The starting design was an antibody Fv set against a largely helical face of a DUF4936 domain-containing protein from Burkholderiales. Every structure and outcome described here was predicted by computation, and none rests on a binding measurement.

Target sequence: MIDLYIYYQVREEHAPVLQGLVTGMQARLSQEHGVPGQLKRRPGSKDGMLTWMEVYPATPDGFQFALDSAVLDAGLPAWTAGPRHTEIFMDLPPCA

Starting design: VH: QITLKESGPTLVKPTQTLTLTCTFSGFSLSKSGIEVSWIRQPPGKALEWLASIEGDDYKRNNPSLKSRLTVTKDTSKNQVVLTMTNMDPVDTATYYCARFILGSDHVIGMDVWGQGTLVTVSS VL: DIQMTQSPSSLSTSVGDRVTITCRASQGIKDFLAWYQQKPGKAPKLLIYATSNLQSGVASRFSGSGSGTDFTFTISSLQPEDVATYFCQQLLALPFTFGQGTKLEIK

Predicted structure:
Amino acid sequence: MIDLYIYYQVREEHAPVLQGLVTGMQARLSQEHGVPGQLKRRPGSKDGMLTWMEVYPATPDGFQFALDSAVLDAGLPAWTAGPRHTEIFMDLPPCA
Amino acid sequence: QITLKESGPTLVKPTQTLTLTCTFSGFSLSKSGIEVSWIRQPPGKALEWLASIEGDDYKRNNPSLKSRLTVTKDTSKNQVVLTMTNMDPVDTATYYCARFILGSDHVIGMDVWGQGTLVTVSS
Amino acid sequence: DIQMTQSPSSLSTSVGDRVTITCRASQGIKDFLAWYQQKPGKAPKLLIYATSNLQSGVASRFSGSGSGTDFTFTISSLQPEDVATYFCQQLLALPFTFGQGTKLEIK
Repeated sequence: MIDLYIYYQVREEHAPVLQGLVTGMQARLSQEHGVPGQLKRRPGSKDGMLTWMEVYPATPDGFQFALDSAVLDAGLPAWTAGPRHTEIFMDLPPCA
Repeated sequence: QITLKESGPTLVKPTQTLTLTCTFSGFSLSKSGIEVSWIRQPPGKALEWLASIEGDDYKRNNPSLKSRLTVTKDTSKNQVVLTMTNMDPVDTATYYCARFILGSDHVIGMDVWGQGTLVTVSS
Repeated sequence: DIQMTQSPSSLSTSVGDRVTITCRASQGIKDFLAWYQQKPGKAPKLLIYATSNLQSGVASRFSGSGSGTDFTFTISSLQPEDVATYFCQQLLALPFTFGQGTKLEIK
């Protein structure tokens, strides 16, 4: 099971529209794949830019493909400022 | 009163680069939520959205045309410039510029359009 | 690309009649839909934004409804000056695609 962390820049003026799109996308992914997404932001802003992070814990196989499709279907590229950056993490193994 | 007007060549040969200028008045690109878009309409066919630009140089492009399109602005002259490379007869169309508006709660769309300029690509 | 399909492609009706034009998106676009009027030789004019909101200065006989993939544009009582081609446009995803248009004429 892997956790996905996706961050990107958001122009402040686009944030209201984008928030509705991302949260709607995450609700649909939760219903269809059982993965409860979260949406967070970095505190503050810099030159009218925000940094947002989507978090998808314990993703099943094939989820990243489903997420990539959902991103396009939700229209996110029209509203983000630059590329999505994906980080992949796993749980540490228990101490032996 | 808000106006936009397209200017540039009306005849271009295949492979040449088209440069069109949109000169606008009655609004400023420096305001949040305002962009200028380029749209074209081939004779007797549907409108095709090409690109947009806002005051901070944020740009949107039609993905199928991204390699051929450049949009720039000169806010001091109230101008937006479209450059389209490697023109072909299929690019023959009326080219419009329009003001694109984001509202506080809704995307509004292209609320004011220029009169358009017909560009013919022919040998 | 999100395809926008309008129906009918053309329509001829009488002054005073109710006119209905539909627009169908190939996938859900929420309420991100605009309607435009284009008279021959003229640029389009925005009539309705976000599915159902009437643009300032547009006559109240024009209206829009729908959601998701199926949208309707209505003229409650056709006037002579309404002879035009009408287009929908989705504004959710790049490229912001237009419908192919519906040509409206008076008998």

Binder residues carry H: for the heavy chain or L: for the light chain, and target residues have no prefix. Numbering runs sequentially along each chain rather than following an antibody scheme.

CDR-H1 and CDR-H2 faced a polar stretch of the target comprising Arg11, Glu13 and His14, with CDR-H2 also reaching the backbone of Ala78 and Thr80. CDR-H3, CDR-L1 and CDR-L3 covered a hydrophobic patch formed by Val17, Leu21, Ala74, Ala78 and Trp79. Each trial was compared with the parent sequence, meaning the best design up to that point.

## Trial 1: H:D56Q

H:Asp56, in CDR-H2, lay against Arg11 and formed a salt bridge with it. With glutamine there, the modelled interface was essentially unchanged in quality, and the parent sequence was kept. H:Gln56 still touched Arg11 without pairing charges, which suggests that the salt bridge contributed little.

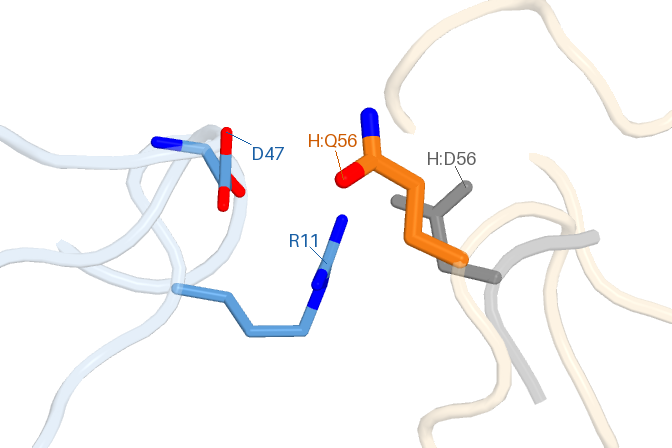
H:D56Q near Arg11 and Asp47, with the old side chain in gray, the new one in orange and target residues in blue. Dashes in these pictures mark polar contacts in a single prediction; the discussion ignores those that don't recur across predictions.

## Trial 2: H:G33K/H:S104W

H:Gly33 in CDR-H1 only grazed Glu13, as H:Ser104 in CDR-H3 did Pro16. Enlarging both gave a poorer predicted binder, which was discarded. The lysine rested against Glu13 and the tryptophan against Pro16. These fuller contacts did not explain the decline, and neither substitution could be blamed individually.

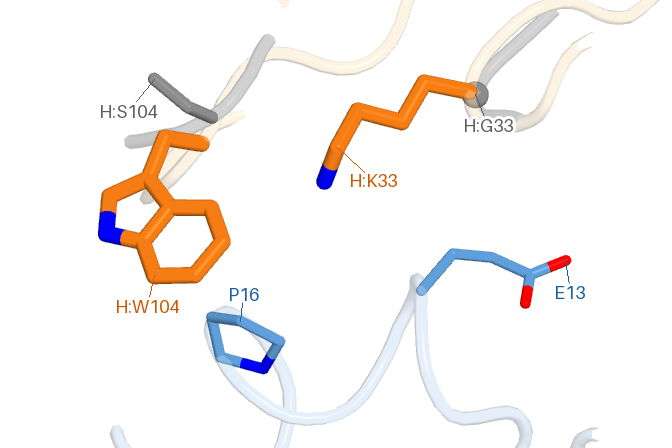
H:G33K/H:S104W beside Glu13 and Pro16.

## Trial 3: H:E54L

H:Glu54, in CDR-H2, formed a salt bridge with Arg11 while sitting close to the negatively charged Glu13. With leucine, the modelled interface improved greatly, and this variant became the parent sequence. H:Leu54 nestled against both target residues, although H:Tyr58 lost contact with His14. Relief of charge repulsion probably helped, as did a nonpolar surface suited to the methylene groups of arginine and glutamate.

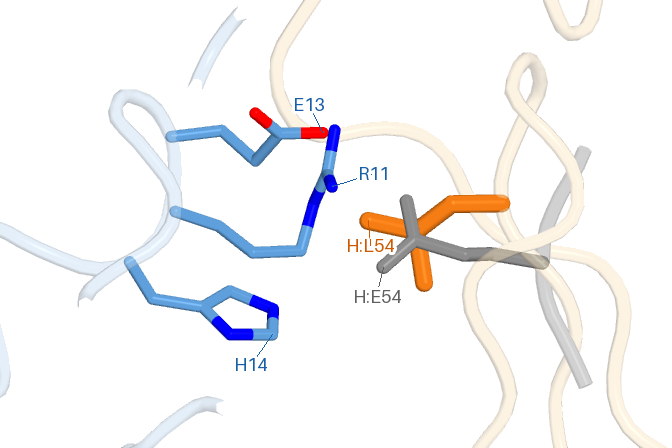
H:E54L among Arg11, Glu13 and His14.

## Trial 4: H:R60S

In the parent sequence, H:Arg60 of CDR-H2 leaned on His14 and hydrogen-bonded to the Ala78 backbone. The serine variant was a poorer predicted binder and was dropped. H:Ser60 made no lasting contact with the target, presumably because it was too short to span the gap.

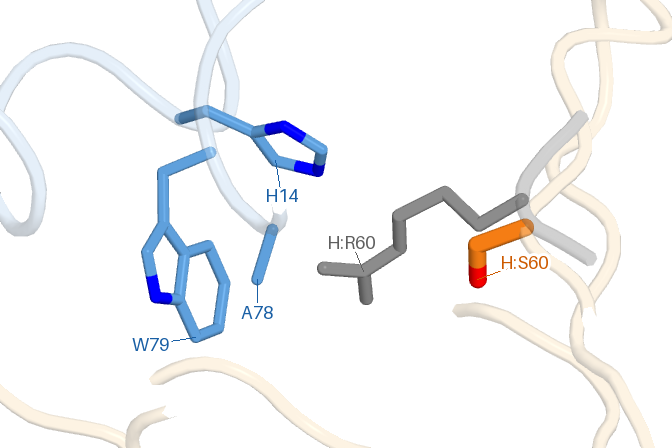
H:R60S with His14, Ala78 and Trp79.

## Trial 5: H:R60L/L:L92F

This trial replaced H:Arg60, the partner of His14 and Ala78, together with L:Leu92 of CDR-L3, which touched Leu21, Ala74 and Gly75 and hydrogen-bonded through its backbone to Trp79. The modelled interface deteriorated sharply, so neither substitution was kept.

The binder shifted, bringing H:Leu60 to Pro16 and Val17, and L:Phe92 to Arg11, Glu13 and His14. L:Phe32 gained contact with Trp79, but the H:Asp56 salt bridge to Arg11 and the H:Tyr58 hydrogen bond to Thr80 disappeared. Either substitution, or both, may have unsettled the original arrangement.

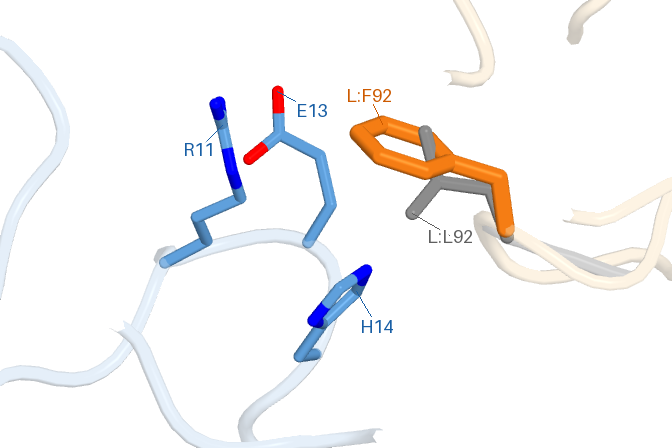
L:L92F with Arg11, Glu13 and His14, the earlier binder superimposed on the variant's pose.

## Trial 6: H:L54Q

H:Leu54, lying against Arg11 and Glu13, was exchanged for glutamine. The result was a poorer predicted binder, and leucine stayed. H:Gln54 hydrogen-bonded to both residues, and contacts appeared elsewhere with His14 and Trp79, but H:Glu35 lost its hydrogen bond to His14. Polar groups must shed water to pair up, so the new bonds may have been worth less than leucine's nonpolar contact.

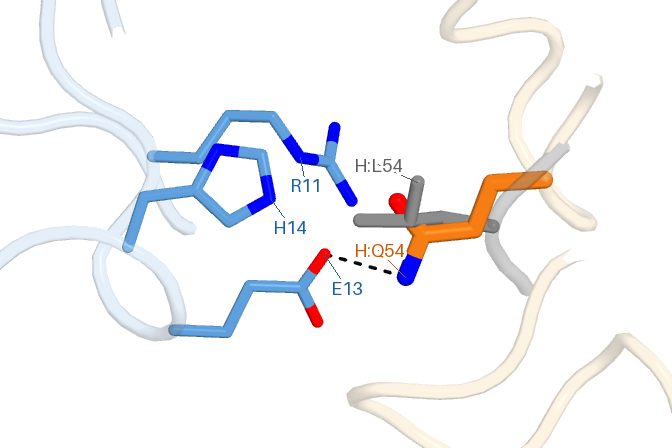
H:L54Q beside Arg11, Glu13 and His14.

## Trial 7: L:L92D

Aspartate replaced L:Leu92, the neighbour of Leu21, Ala74, Gly75 and Trp79. This made a far poorer predicted binder, which was rejected. The variant could not be placed reliably on the target, so its contacts were unknown. A likely cause was the cost of burying a charge against a hydrophobic surface.

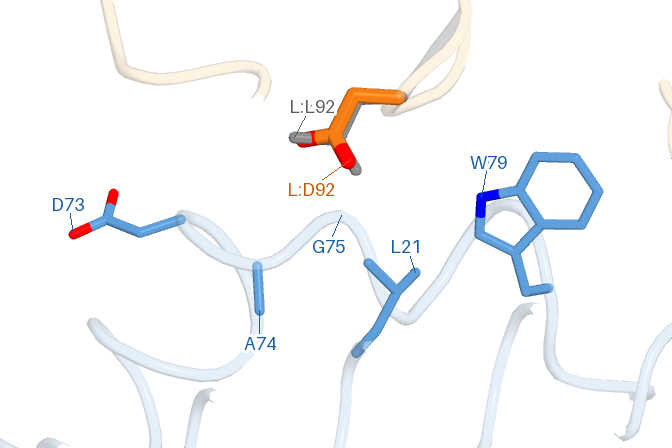
L:L92D overlaid on the parent sequence's pose, with Leu21, Asp73, Ala74, Gly75 and Trp79.

## Trial 8: L:L92V/L:L94T

Both substitutions fell in CDR-L3, where L:Leu92 spanned Leu21, Ala74 and Gly75, and L:Leu94 covered Ala78. The modelled interface deteriorated, and the leucines were retained.

L:Val92 kept Leu21 and the backbone bond to Trp79 but no longer reached Ala74 or Gly75, while L:Thr94 merely brushed Ala78. Elsewhere, hydrogen bonds rearranged, H:Leu54 left Glu13 and L:Lys30 left Leu21. The shorter side chains probably covered the hydrophobic patch less well, though their effects could not be separated.

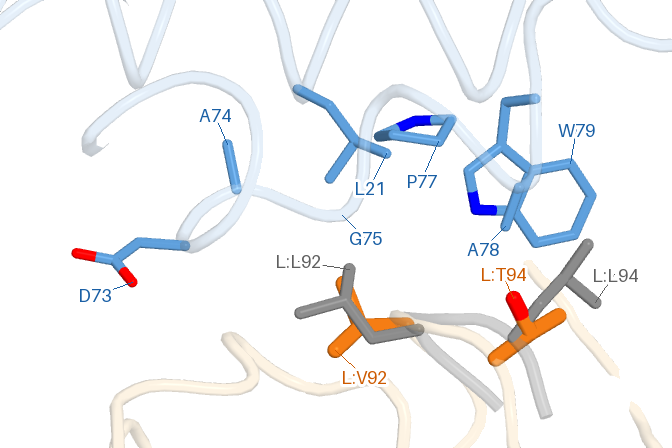
L:L92V/L:L94T facing Leu21, Ala74, Gly75, Ala78 and Trp79.

## Trial 9: H:L54M/H:D105S

H:Leu54 contacted Arg11 and Glu13, while H:Asp105 in CDR-H3 skimmed Pro16 and Val17. Replacing both produced a comparable predicted binder, leaving the parent sequence in place. H:Met54 lay against Arg11 and His14, and H:Ser105 had no persistent partner. CDR-H1 gained hydrogen bonds to Glu13 but lost the one to His14. Methionine, nonpolar and similar in size, seemed a reasonable stand-in for leucine, although the substitutions could have offset each other.

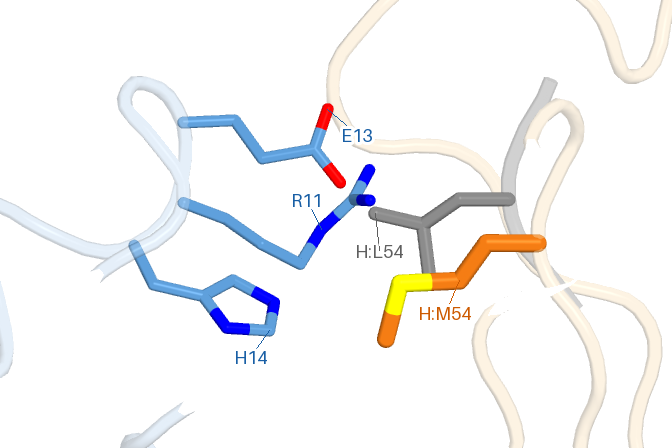
H:L54M with Arg11, Glu13 and His14.

## Trial 10: H:R60N

Asparagine took the place of H:Arg60, which bridged His14 and the Ala78 backbone. The modelled interface deteriorated, and arginine remained. H:Asn60 preserved the hydrogen bond but lost His14. That bond alone was apparently insufficient, with arginine's length or charge also contributing.

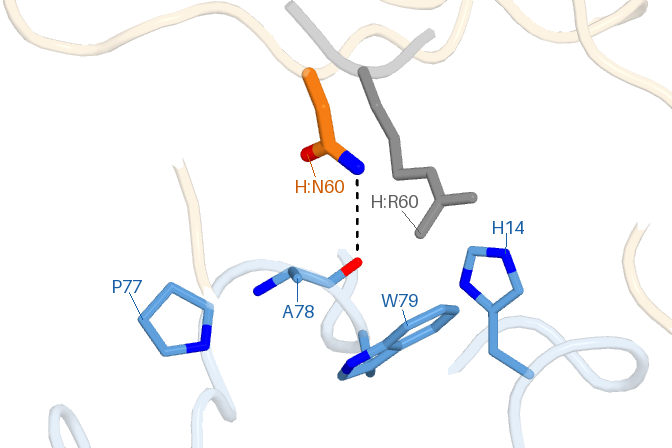
H:R60N near His14, Pro77, Ala78 and Trp79.

## Trial 11: H:I101G/H:H106T

Within CDR-H3, H:Ile101 had no consistent contact with the target, and H:His106 only just reached Val17. The double substitution gave a better predicted binder and became the parent sequence.

H:Gly101 still lacked a partner, and H:Thr106 remained at the edge of Val17. The gains lay elsewhere: H:Asp105 settled against Pro16, H:Tyr58 against Met49 and L:Phe32 against Trp79. The pair may have acted indirectly by letting the loop seat differently, but neither could be credited alone.

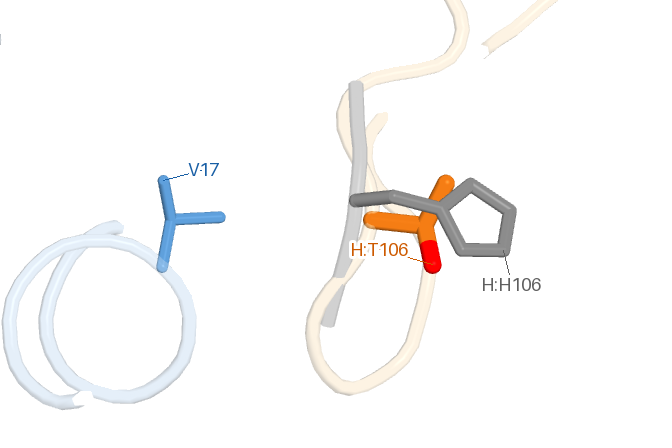
H:H106T next to Val17.

## Trial 12: H:S104V/H:D105V

H:Ser104 lightly touched Pro16, and H:Asp105 now rested on it. With valine at both positions, the modelled interface deteriorated, and the pair was discarded. Both valines only grazed Pro16, with H:Val105 also brushing Val17. They probably added hydrophobic surface without burying much of it.

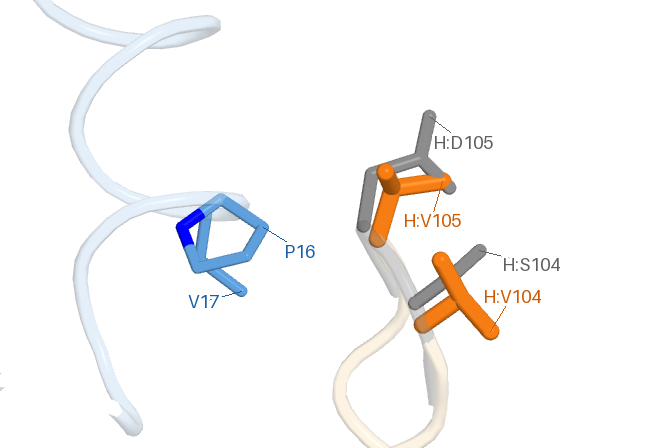
H:S104V/H:D105V alongside Pro16 and Val17.

## Trial 13: H:R60Y/L:L92I

H:Arg60 engaged His14 and the Ala78 backbone, and L:Leu92 lay across Leu21, Ala74 and Gly75. Substituting tyrosine and isoleucine yielded a poorer predicted binder, which was not carried forward.

H:Tyr60 kept His14 but lost the hydrogen bond. L:Ile92, like valine earlier, held Leu21 and the backbone bond to Trp79 while giving up Ala74 and Gly75. L:Phe96 gained Trp79, and H:Asp105 slipped from Pro16. Either substitution could have been responsible, but the contacts suggested that side-chain branching mattered at L:92.

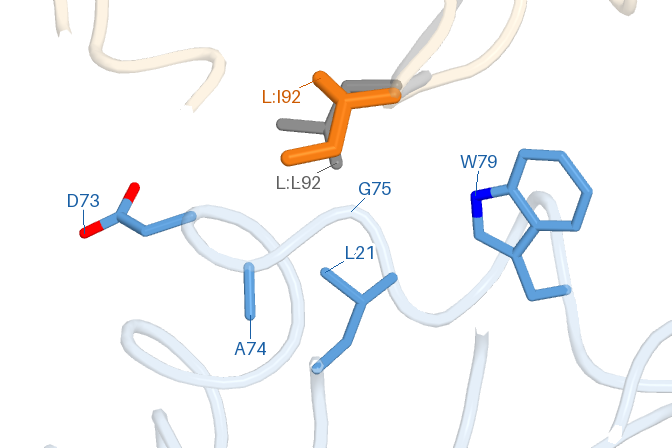
L:L92I with Leu21, Asp73, Ala74, Gly75 and Trp79.

## Trial 14: H:L54W

H:Leu54, against Arg11 and Glu13, was enlarged to tryptophan. The modelled interface deteriorated, so the parent sequence stood. H:Trp54 touched both residues and His14 too, but H:Glu35 and H:Arg60 lost their contacts with His14, and H:Tyr58 parted from Met49. The bulky ring seemed to gain its place at its neighbours' expense.

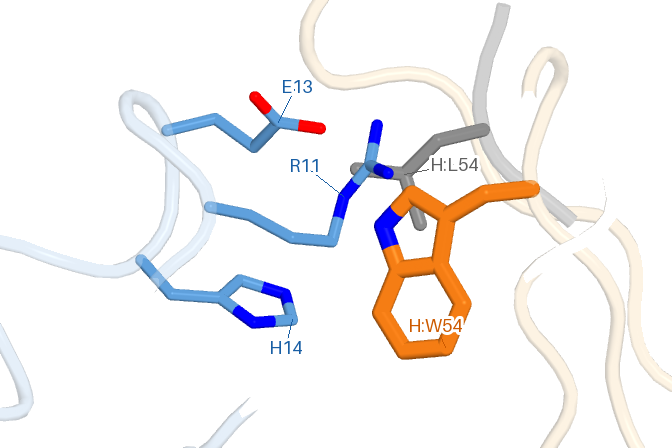
H:L54W among Arg11, Glu13 and His14.

## Trial 15: L:L91Y

L:Leu91, in CDR-L3, made only glancing contact with Trp79. Its tyrosine variant was a much poorer predicted binder and was set aside. L:Tyr91 touched Trp79 just as faintly, yet H:Glu35 and H:Arg60 lost His14, and H:Tyr58 lost Met49. The local contacts offered no explanation; perhaps the ring disturbed how the heavy and light chain loops fitted together.

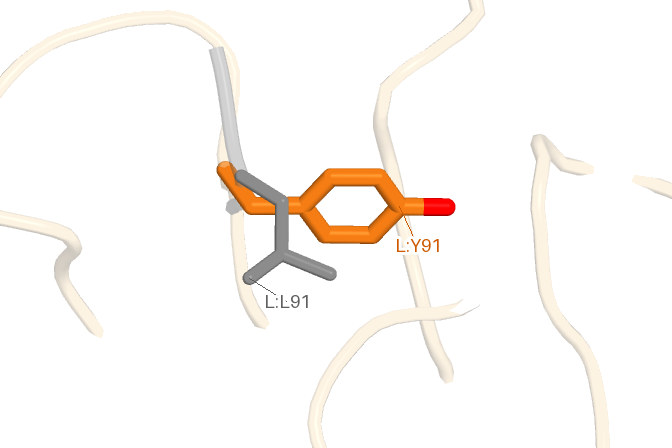
L:L91Y, with no target residue near enough to be drawn.

## Trial 16: H:G33K

H:Gly33, which scarcely reached Glu13, was changed to lysine, this time alone. The modelled interface improved, and the substitution was kept.

H:Lys33 formed a salt bridge with Glu12 and lay along Glu13. H:Leu54 gained His14, while the H:Asp56 salt bridge to Arg11 was lost, as were the contacts of H:Tyr58 with Met49 and H:Arg60 with His14. A positive charge probably suited the adjacent glutamates. In hindsight, H:S104W may have caused the decline in trial 2, although the parent sequence also differed then.

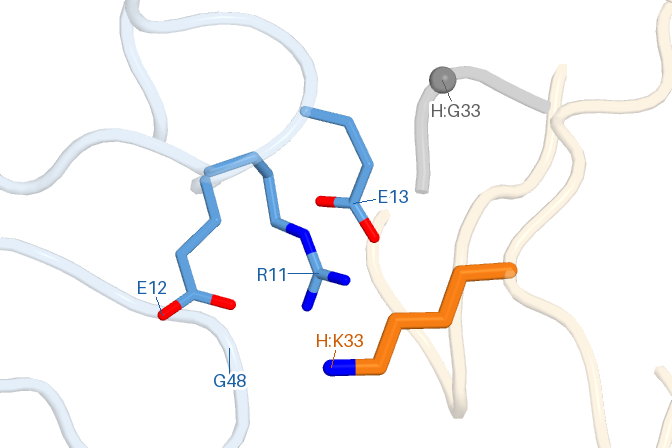
H:G33K with Arg11, Glu12, Glu13 and Gly48, the earlier binder superimposed on the variant's pose.

## The resulting design and its lessons

The best design carried H:G33K/H:E54L/H:I101G/H:H106T and was a far better predicted binder than the starting design.

Final design: VH: QITLKESGPTLVKPTQTLTLTCTFSGFSLSKSKIEVSWIRQPPGKALEWLASILGDDYKRNNPSLKSRLTVTKDTSKNQVVLTMTNMDPVDTATYYCARFGLGSDTVIGMDVWGQGTLVTVSS VL: DIQMTQSPSSLSTSVGDRVTITCRASQGIKDFLAWYQQKPGKAPKLLIYATSNLQSGVASRFSGSGSGTDFTFTISSLQPEDVATYFCQQLLALPFTFGQGTKLEIK

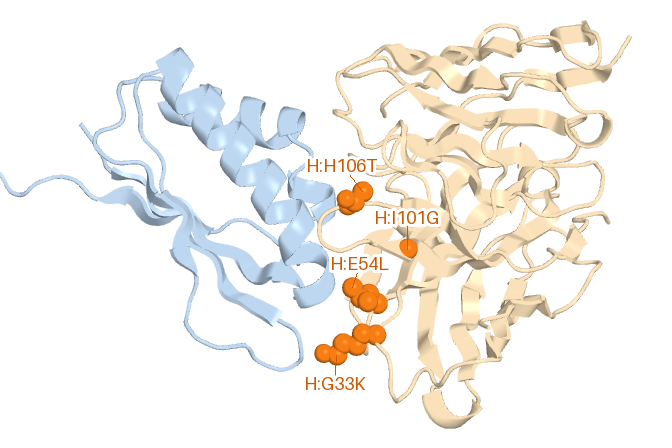
The whole final complex, with the target in pale blue, the binder in pale orange and side chains that differ from the start as orange spheres.

Along the stretch from Arg11 to His14, the predictions favored lysine at H:33 beside the target's glutamates and a medium-sized nonpolar residue at H:54, where glutamate, glutamine and tryptophan all fared worse than leucine. H:Glu35 hydrogen-bonded to His14, and H:Tyr58 and H:Arg60 to the backbone of Thr80 and Ala78, respectively. Every variant lacking that arginine was a poorer predicted binder, whereas the H:Asp56 salt bridge appeared dispensable.

On the hydrophobic patch, the predictions favored leucine at L:92. Around it, L:Phe32, L:Leu94, L:Phe96, H:Phe100, H:Leu102 and H:Val107 gave nonpolar cover to Val17, Leu21, Ala78 and Trp79, though most were never varied. In CDR-H3, the smaller pair H:Gly101 and H:Thr106 was preferred. The choices to avoid, as far as the predictions went, were a negative charge at H:54 or L:92, a bulky ring at H:54 or L:91, paired valines at H:104 and H:105, and, less certainly, beta-branched replacements for the CDR-L3 leucines at L:92 and L:94.